A tyrosine in a surface loop, flanked by an aspartate and lying near a group of hydrophobic side chains, marked the site that a nanobody was modelled to bind on the cystatin-B-like protein of the loach Misgurnus anguillicaudatus. Every structure and change in binding described here was predicted by computer, and none was measured in the laboratory.

Target sequence: MASNWSSEKEATPEIQEICNRMKPFAEGSVGLTFSVFIAKQYIFQFNEDTHKMKYSIRVQGQDYYIHLEVAKSPVEELKFINCLLPRTADDPLPHF

Starting nanobody: QVQLVESGGGLVQPGGSLRLSCAASGFLLSDYFVSWVRQAPGEGFEWVSSITRRGNTLDGDSAKGRFTTSRDDAKNTLYLQMSNLQPEDTGVYYCATLELSARGRGSGSWGQGTQVTVSS

Computed backbone of the complex, before any changes:
């Protein structure tokens, strides 16, 4: 189906914690330091066969946004997949 | 025609300073997220710093505490003030408009680069 992904949801404290844990990996991947890293919205996909979660998160920087891609499985806590910047608030969150 | 032209590179002794310039034509730098990147011979590109459309800066690990990025909108020019230069800072420095991701760079404009050599 074309829409395994959820609709856009407002970030929760749990989503912000995911972003906080992934921040050093996102910084390392592009070689930059992010002084502002606030979760705003997200979408998710759950795979019933593997029990794997995927999160696509809109993260607010200073005057730009970052799209952060994160995976989670029952046996692994979290895995950084990608980040992309700069984004606008209107850029759709990617499915991956 | 869109152009980015870097200048201000040269030979400098360890501990020295240089100011690099990047003059843009055909577009306004203030409309873009613009980055300084560098490349040592035989190595990949390293992000040095970026400046946002509103003038906020993001610093790379190599720029921490030693390099200052700024933009003069009236001259449509980006600057990199480098201090306390070390041999490890040797390379070609480029300014670029591009997207950044964990998988590499997106499309954008690049300058020709300016050589910085730090050697006794």
């Amino acid at each position: 189906m074309a829409s395994n992904w959820s609709s856009e949801k407002e970030a929760t404290p749990e989503i912000q914690e995911i972003c906080n844990r992934m921040k050093p990996f996102a910084e390392g991947s592009v070689g930059l330091t992010f002084s502002v890293f606030i979760a705003k919205q997200y979408i998710f996909q759950f795979n019933e066969d593997t029990h794997k979660m995927k999160y696509s998160i809109r993260v607010q920087g200073q005057d730009y946004y970052i799209h952060l891609e994160v995976a989670k499985s029952p046996v692994e806590e979290l895995k950084f997949i990608n980040c992309l910047l700069p984004r606008t608030a209107d850029d759709p969150l990617p499915h991956f | 025609q869109v152009q980015l032209v870097e200048s201000g590179g040269g030979l400098v002794q360890p501990g020295g300073s240089l100011r690099l310039s990047c003059a843009a034509s055909g577009f306004l730098l203030s409309d873009y997220f613009v980055s300084w990147v560098r490349q040592a011979p035989g190595e990949g590109f390293e992000w040095v710093s970026s400046i946002t459309r509103r003038g906020n800066t993001l610093d790379g690990d190599s720029a921490k505490g030693r390099f200052t990025t700024s933009r003069d909108d009236a001259k449509n020019t980006l600057y990199l003030q480098m201090s306390n230069l070390q041999p490890e800072d040797t390379g070609v420095y480029y300014c670029a408009t591009l997207e950044l991701s964990a998988r590499g760079r997106g499309s954008g404009s690049w300058g020709q680069g300016t050589q910085v050599t730090v050697s006794s």

Residues are numbered sequentially along each chain, without an antibody numbering scheme. At the start, the binder's CDR2 lay against target residues Gln62 to Tyr64 and reached Leu32 and Phe34. Its CDR3 ran along the target from Phe80 to Arg87, while Phe33 of CDR1 rested on the target's Tyr64, Leu85 and Pro86. Each round introduced mutations into the running best, initially this design.

The first round changed Asn56 to Tyr in CDR2 and Leu98 to Gly in CDR3. Set against the starting design, the variant was far superior in predicted binding and became the running best. Asn56 had touched only the target's Gln62, whereas the broad tyrosine ring covered Asp63 too. Position 98 merely grazed target Pro86 before and after, and binder Phe33 lost contact with Tyr64. The added ring and the more flexible backbone could each have helped, and the round did not separate them.

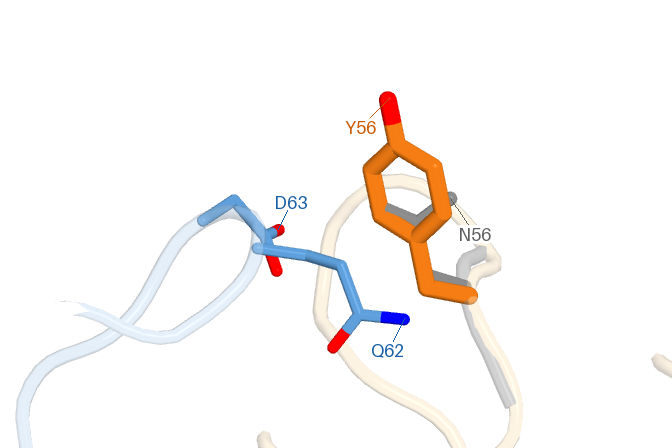
Asn56 to Tyr beside Gln62 and Asp63, with the old side chain in gray, the new one in orange and target residues in blue. These views use one predicted model apiece and draw its polar contacts as dashes; the discussion ignores those that don't recur across predictions.

With Ser101 changed to Leu in CDR3, predicted binding dropped. Both side chains lay against the target's Leu84, but the neighboring binder residue, Ala102, lost its hydrogen bonds to Asn82 and Cys83. The larger side chain probably levered CDR3 away from that target strand. New hydrogen bonds from binder Asp61 to target Gly31 and Thr33 did not compensate.

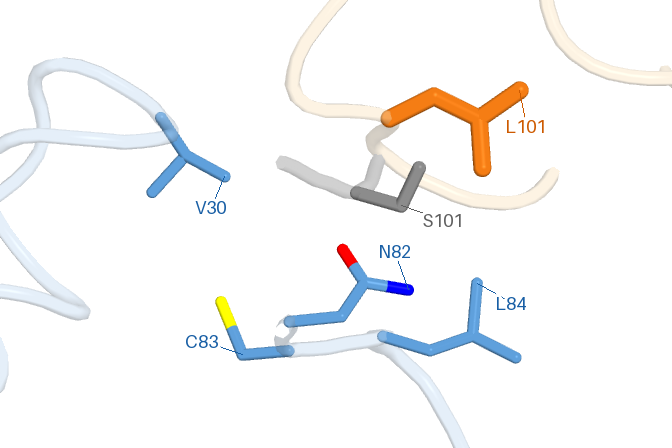
Ser101 to Leu, with target Val30, Asn82, Cys83 and Leu84.

The Glu99 to Phe variant was discarded, as it was predicted to bind worse. This CDR3 glutamate had touched the target's Leu84 and Pro86 and formed a salt bridge with Arg87. Phenylalanine kept only the Leu84 contact, suggesting that hydrophobic bulk was a poor substitute for a negative charge opposite the arginine.

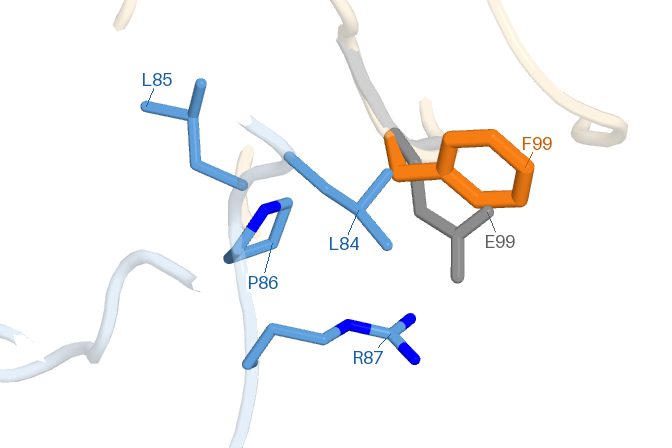
Glu99 to Phe, with target residues Leu84 to Arg87.

The Ser50 to Ala variant was compared with the running best, proved superior in modelled binding and replaced it. Either residue at this CDR2 position only brushed the target's Leu32. Elsewhere, binder Asp61 gained hydrogen bonds to target Gly31 and Thr33, while binder Leu100 lost contact with Leu32. Removing a hydroxyl near a hydrophobic patch may have let the surfaces settle together, although the direct contacts offered no explanation.

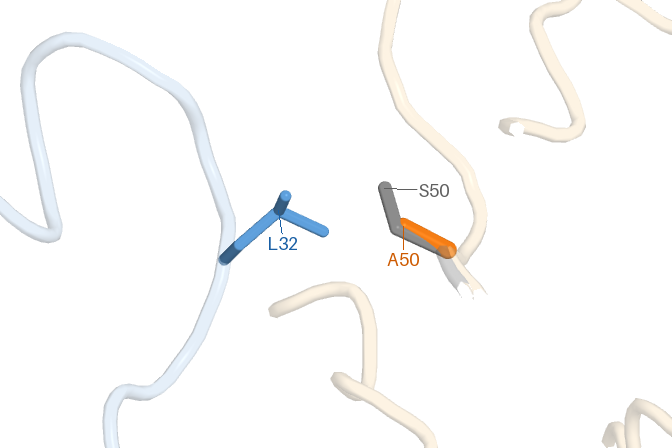
Ser50 to Ala, near target Leu32.

When Tyr56 was returned to Asn and Leu100 changed to Ser, predicted binding fell steeply. In CDR2, asparagine hydrogen-bonded to the target's Asp63 where the ring had lain against it. In CDR3, serine preserved the backbone hydrogen bond with target Leu85 but lost the packing against it. Both mutations removed nonpolar surface, and either could have caused the fall.

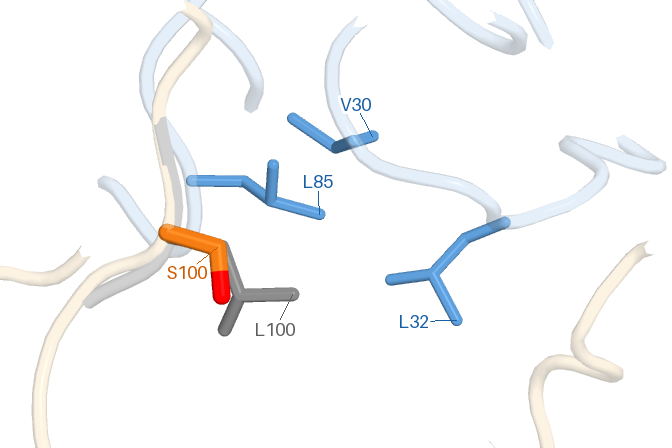
Leu100 to Ser, with target Val30, Leu32 and Leu85.

The Leu58 to Phe variant was rejected, with far weaker computed binding. From CDR2, leucine had nestled among the target's Leu32, Phe34 and Tyr64, but phenylalanine reached only Tyr64. The binder's framework Trp47 also left Leu32, and its Asp59 and Asp61 lost hydrogen bonds to target Thr33. The rigid ring apparently fitted the patch poorly despite being hydrophobic.

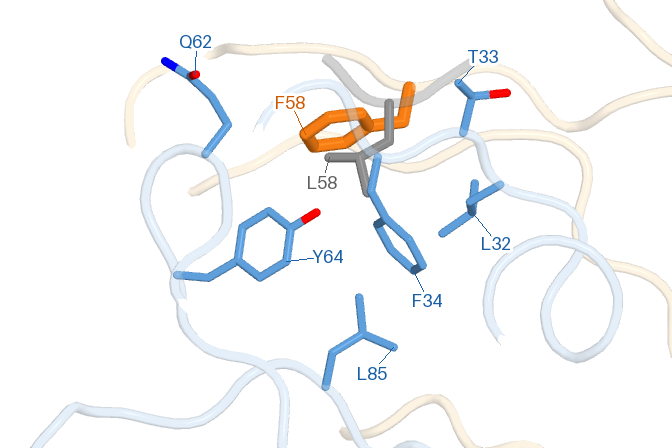
Leu58 to Phe, with target residues including Leu32, Phe34 and Tyr64.

The next round combined Phe33 to Leu in CDR1 with Leu58 to Ile. Against the running best, predicted binding was far inferior. Binder position 33 kept target Pro86 but traded Leu85 for Tyr64. Isoleucine retained only target Tyr64, and the backbone bond between binder Asp59 and target Thr33 disappeared. Branching closer to the backbone may have spoiled the fit at 58, though the CDR1 mutation could have shared the blame.

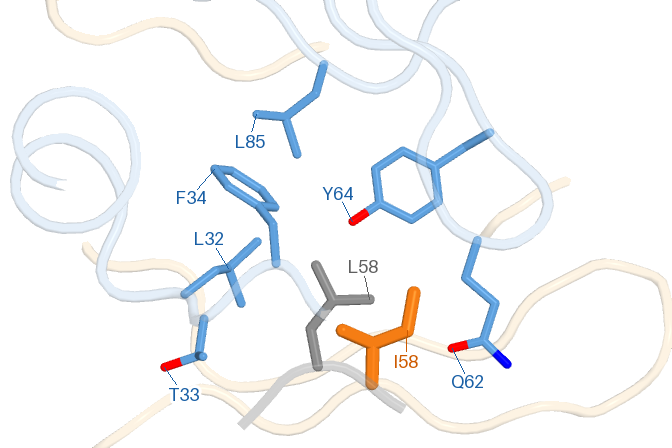
Leu58 to Ile, with target residues including Leu32, Thr33, Phe34 and Tyr64.

Given Leu58 to Thr alone, modelled binding dropped sharply. Threonine touched the target's Leu32 but neither Phe34 nor Tyr64, and a new salt bridge between binder Arg54 and target Asp63 did not offset the loss. The side chain was probably too short and polar to span the patch.

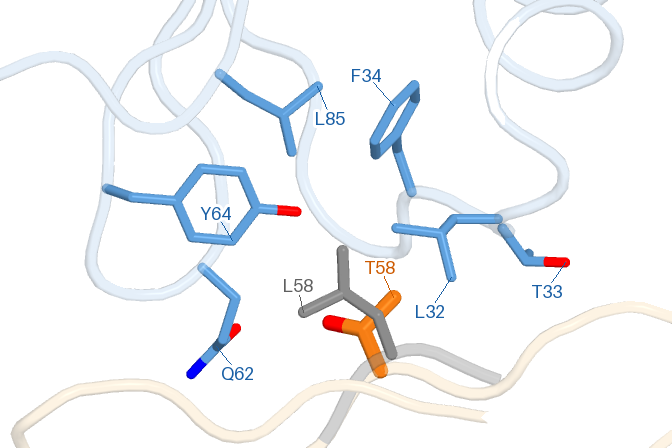
Leu58 to Thr, shown with target Leu32, Phe34, Tyr64 and their neighbors.

The Asp59 to Glu variant brought neither gain nor loss in predicted binding, so aspartate stayed. This CDR2 position hydrogen-bonded to the target's Thr33 from backbone to backbone. Lengthening the side chain left that bond intact, which plausibly explained the tolerance.

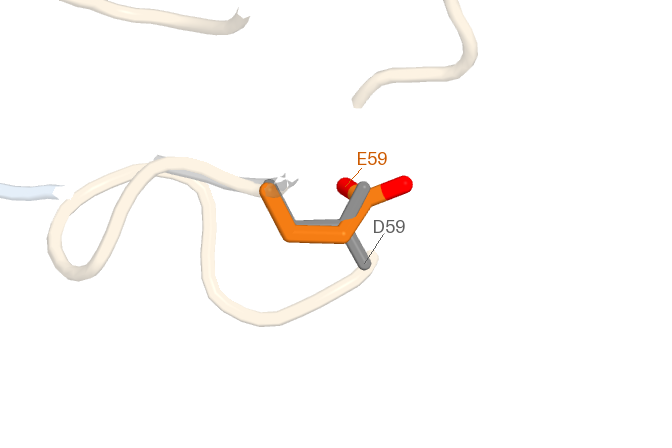
Asp59 to Glu in the binder.

Set against the running best, the Leu100 to Gln variant was inferior in computed binding. Like serine earlier, glutamine kept the backbone hydrogen bond with the target's Leu85 but no longer packed against it. Because this mutation came alone, it gave more direct evidence that a nonpolar side chain was useful here.

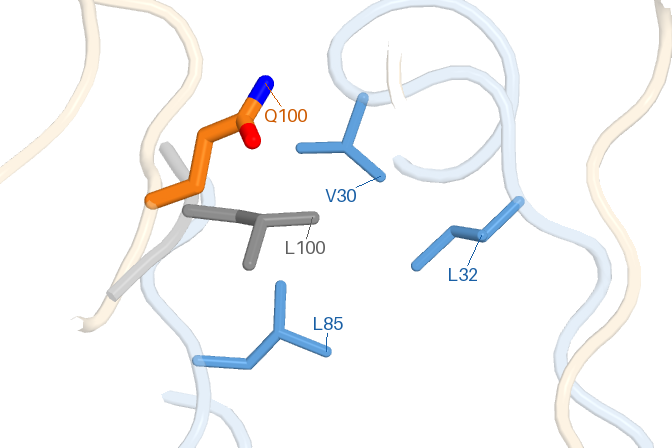
Leu100 to Gln, with target Val30, Leu32 and Leu85.

With Gly98 changed to His in CDR3, predicted binding declined. Glycine had made glancing contact with the target's Pro86, and histidine found no stable partner, while binder Phe33 regained Tyr64. These small differences did not explain the result, although glycine may have allowed a loop shape that histidine disfavored.

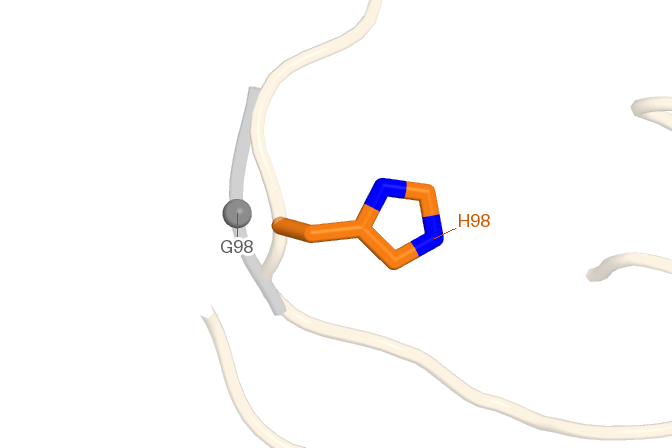
Gly98 to His in the binder.

The Leu58 to Arg variant was set aside, being predicted to bind far worse. Arginine abandoned the target's Leu32, Phe34 and Tyr64 and hydrogen-bonded to Gln62 instead. The binder also lost the contacts of Trp47 with Leu32, Tyr56 with Asp63 and Asp59 with Thr33. A charged group presumably could not sit comfortably in the hydrophobic patch.

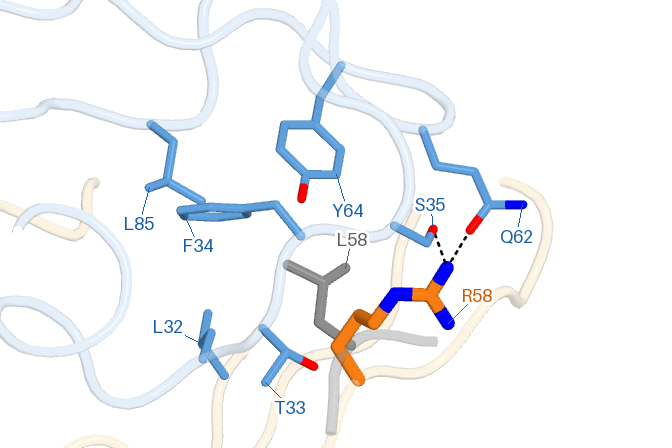
Leu58 to Arg, with target residues including Leu32, Phe34, Gln62 and Tyr64.

The Ser101 to Lys variant, compared with the running best, showed inferior predicted binding. Serine had rested on the target's Leu84, whereas lysine made no lasting contact, and binder Arg103 stopped packing against Asn82. As with leucine, a longer side chain here seemed to disturb the CDR3 residues that followed it.

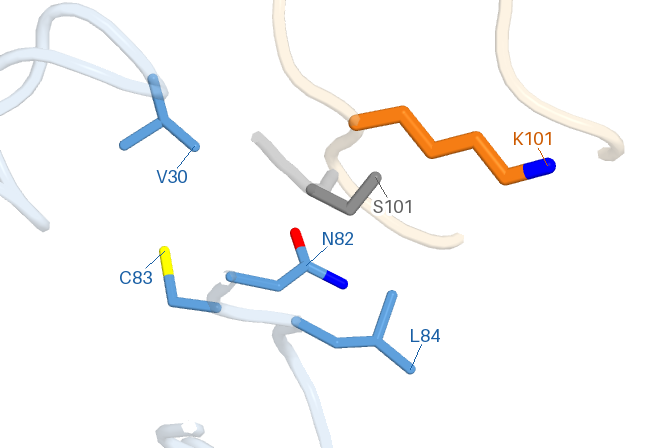
Ser101 to Lys, with target Val30, Asn82, Cys83 and Leu84.

When Thr52 in CDR2 was changed to Ile, computed binding fell a long way. Threonine had hydrogen-bonded to the target's Asp63 and touched both it and Tyr64. Isoleucine, which has no hydroxyl, simply lay against Asp63. Binder Arg54 lost its backbone bond to that aspartate as well, and binder Phe33 and Leu58 parted from Leu85 and Phe34, respectively. The hydroxyl therefore appeared to help position the surrounding interface.

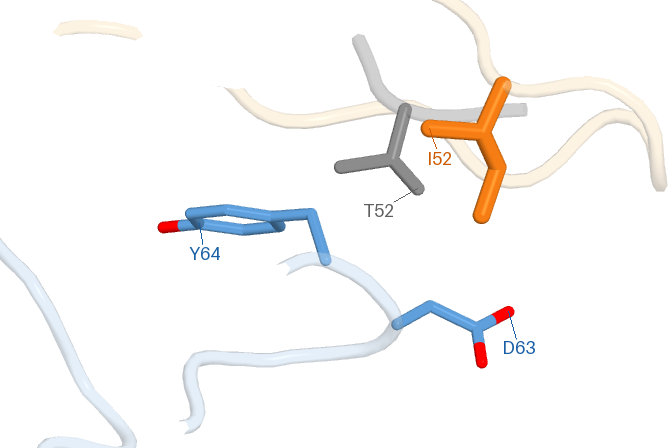
Thr52 to Ile, beside target Asp63 and Tyr64.

The Ala50 to Met variant was dropped, with far poorer modelled binding. Alanine had scarcely reached the target's Leu32, while methionine extended to Pro86. That new contact came with the loss of others: binder Phe33 with Leu85, Thr52 with Tyr64 and the Arg54 backbone with Asp63. The long side chain probably crowded its neighbors in a space better suited to alanine.

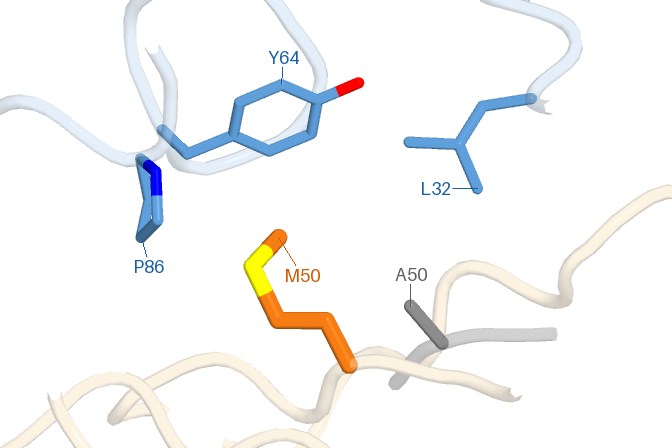
Ala50 to Met, with target Leu32, Tyr64 and Pro86.

The Arg54 to Gly variant was set against the running best, and its superior predicted binding carried it forward. Glycine kept this CDR2 position's backbone hydrogen bond to the target's Asp63 but gave up arginine's packing there. Binder Thr52 also stopped packing against Asp63, and binder Asp61 left Gly31. Lost contacts did not account for a gain, but glycine may have eased the turn around the aspartate.

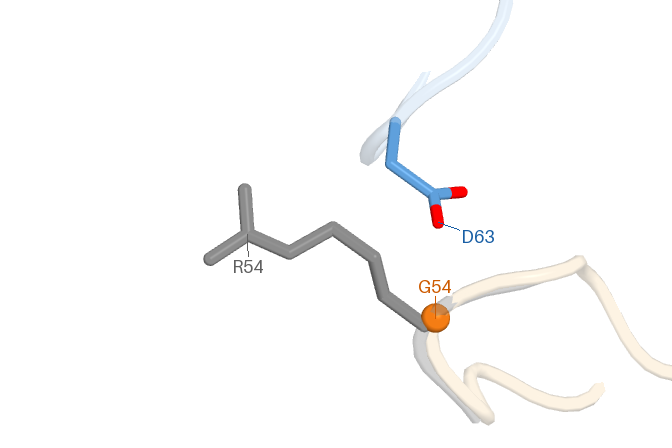
Arg54 to Gly, beside target Asp63.

Given Ser101 to Phe, predicted binding dropped steeply. The ring still touched the target's Leu84, but binder Ala102 lost its hydrogen bond to Asn82, and binder Arg103 lost both its contact with Asn82 and its salt bridge to Glu69. Once again, bulk at 101 seemed to displace CDR3 from the target's strands.

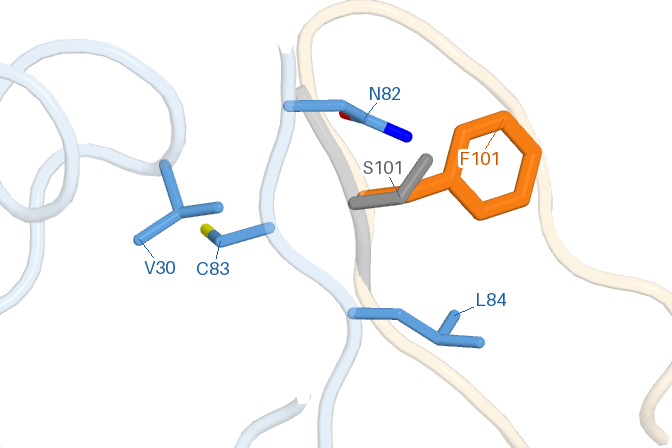
Ser101 to Phe, with target Val30, Asn82, Cys83 and Leu84.

The variant combining Tyr56 to His with Leu100 to Met was not kept, since it was predicted to bind worse. Histidine still covered the target's Gln62 and Asp63, and methionine preserved the packing and backbone bond with target Leu85 while adding Leu32. The contacts gave no clear reason for the decline, and neither mutation could be singled out.

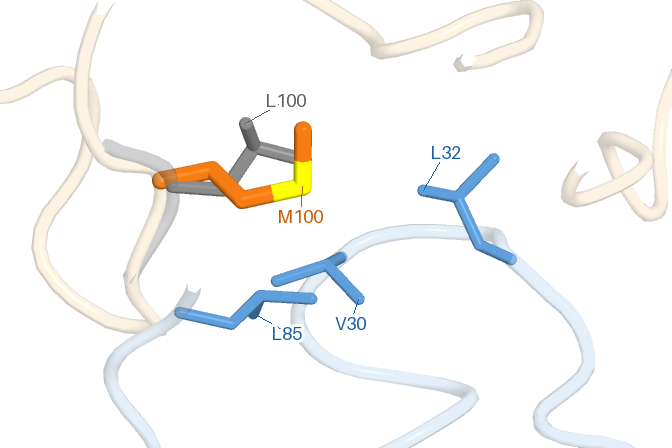
Leu100 to Met, with target Val30, Leu32 and Leu85.

The Ser30 to Arg variant was indistinguishable from the running best in computed binding, and serine was retained. Neither residue at this CDR1 position made persistent contact with the target, so the added length and charge presumably had little to act on.

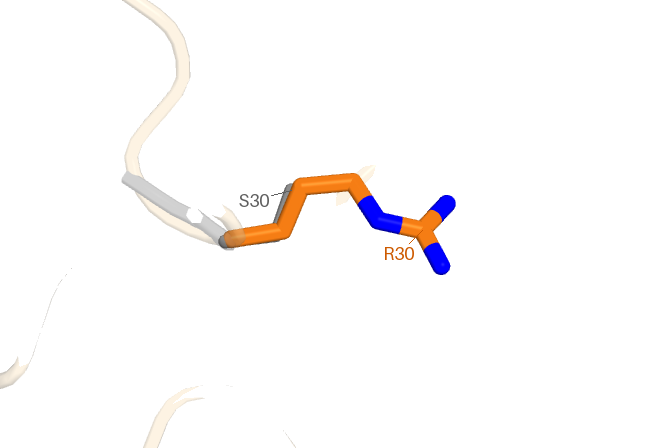
Ser30 to Arg in the binder.

The best design overall carried Ser50 to Ala, Arg54 to Gly, Asn56 to Tyr and Leu98 to Gly. It was predicted to bind far better than the starting nanobody, and its interface was modelled with confidence.

Final nanobody: QVQLVESGGGLVQPGGSLRLSCAASGFLLSDYFVSWVRQAPGEGFEWVSAITRGGYTLDGDSAKGRFTTSRDDAKNTLYLQMSNLQPEDTGVYYCATGELSARGRGSGSWGQGTQVTVSS

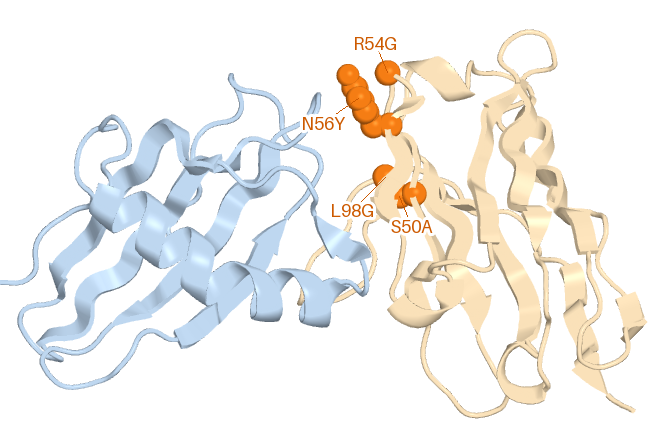
The final complex, with the target in pale blue, the binder in pale orange and side chains that differ from the start as orange spheres.

The predictions favored a binder that engaged this target through both CDR2 and CDR3. In CDR2, they called for leucine at 58 to fit the target's Leu32, Phe34 and Tyr64, and threonine at 52 to offer a hydroxyl to Asp63. Alanine was preferred at 50 and glycine at 54, while tyrosine at 56 was supported only in combination with other mutations. In CDR3, they favored glycine at 98, glutamate at 99 opposite target Arg87, leucine at 100 against target Leu85, and a small serine at 101 that apparently let Ala102 and Arg103 reach the target's strands. Binder positions 30 and 59 tolerated the substitutions tried. The changes to avoid were bulk at 50 or 101, an aromatic, polar or charged replacement at 58, a polar side chain at 100, and hydrophobic replacements for the polar groups at 52 and 99.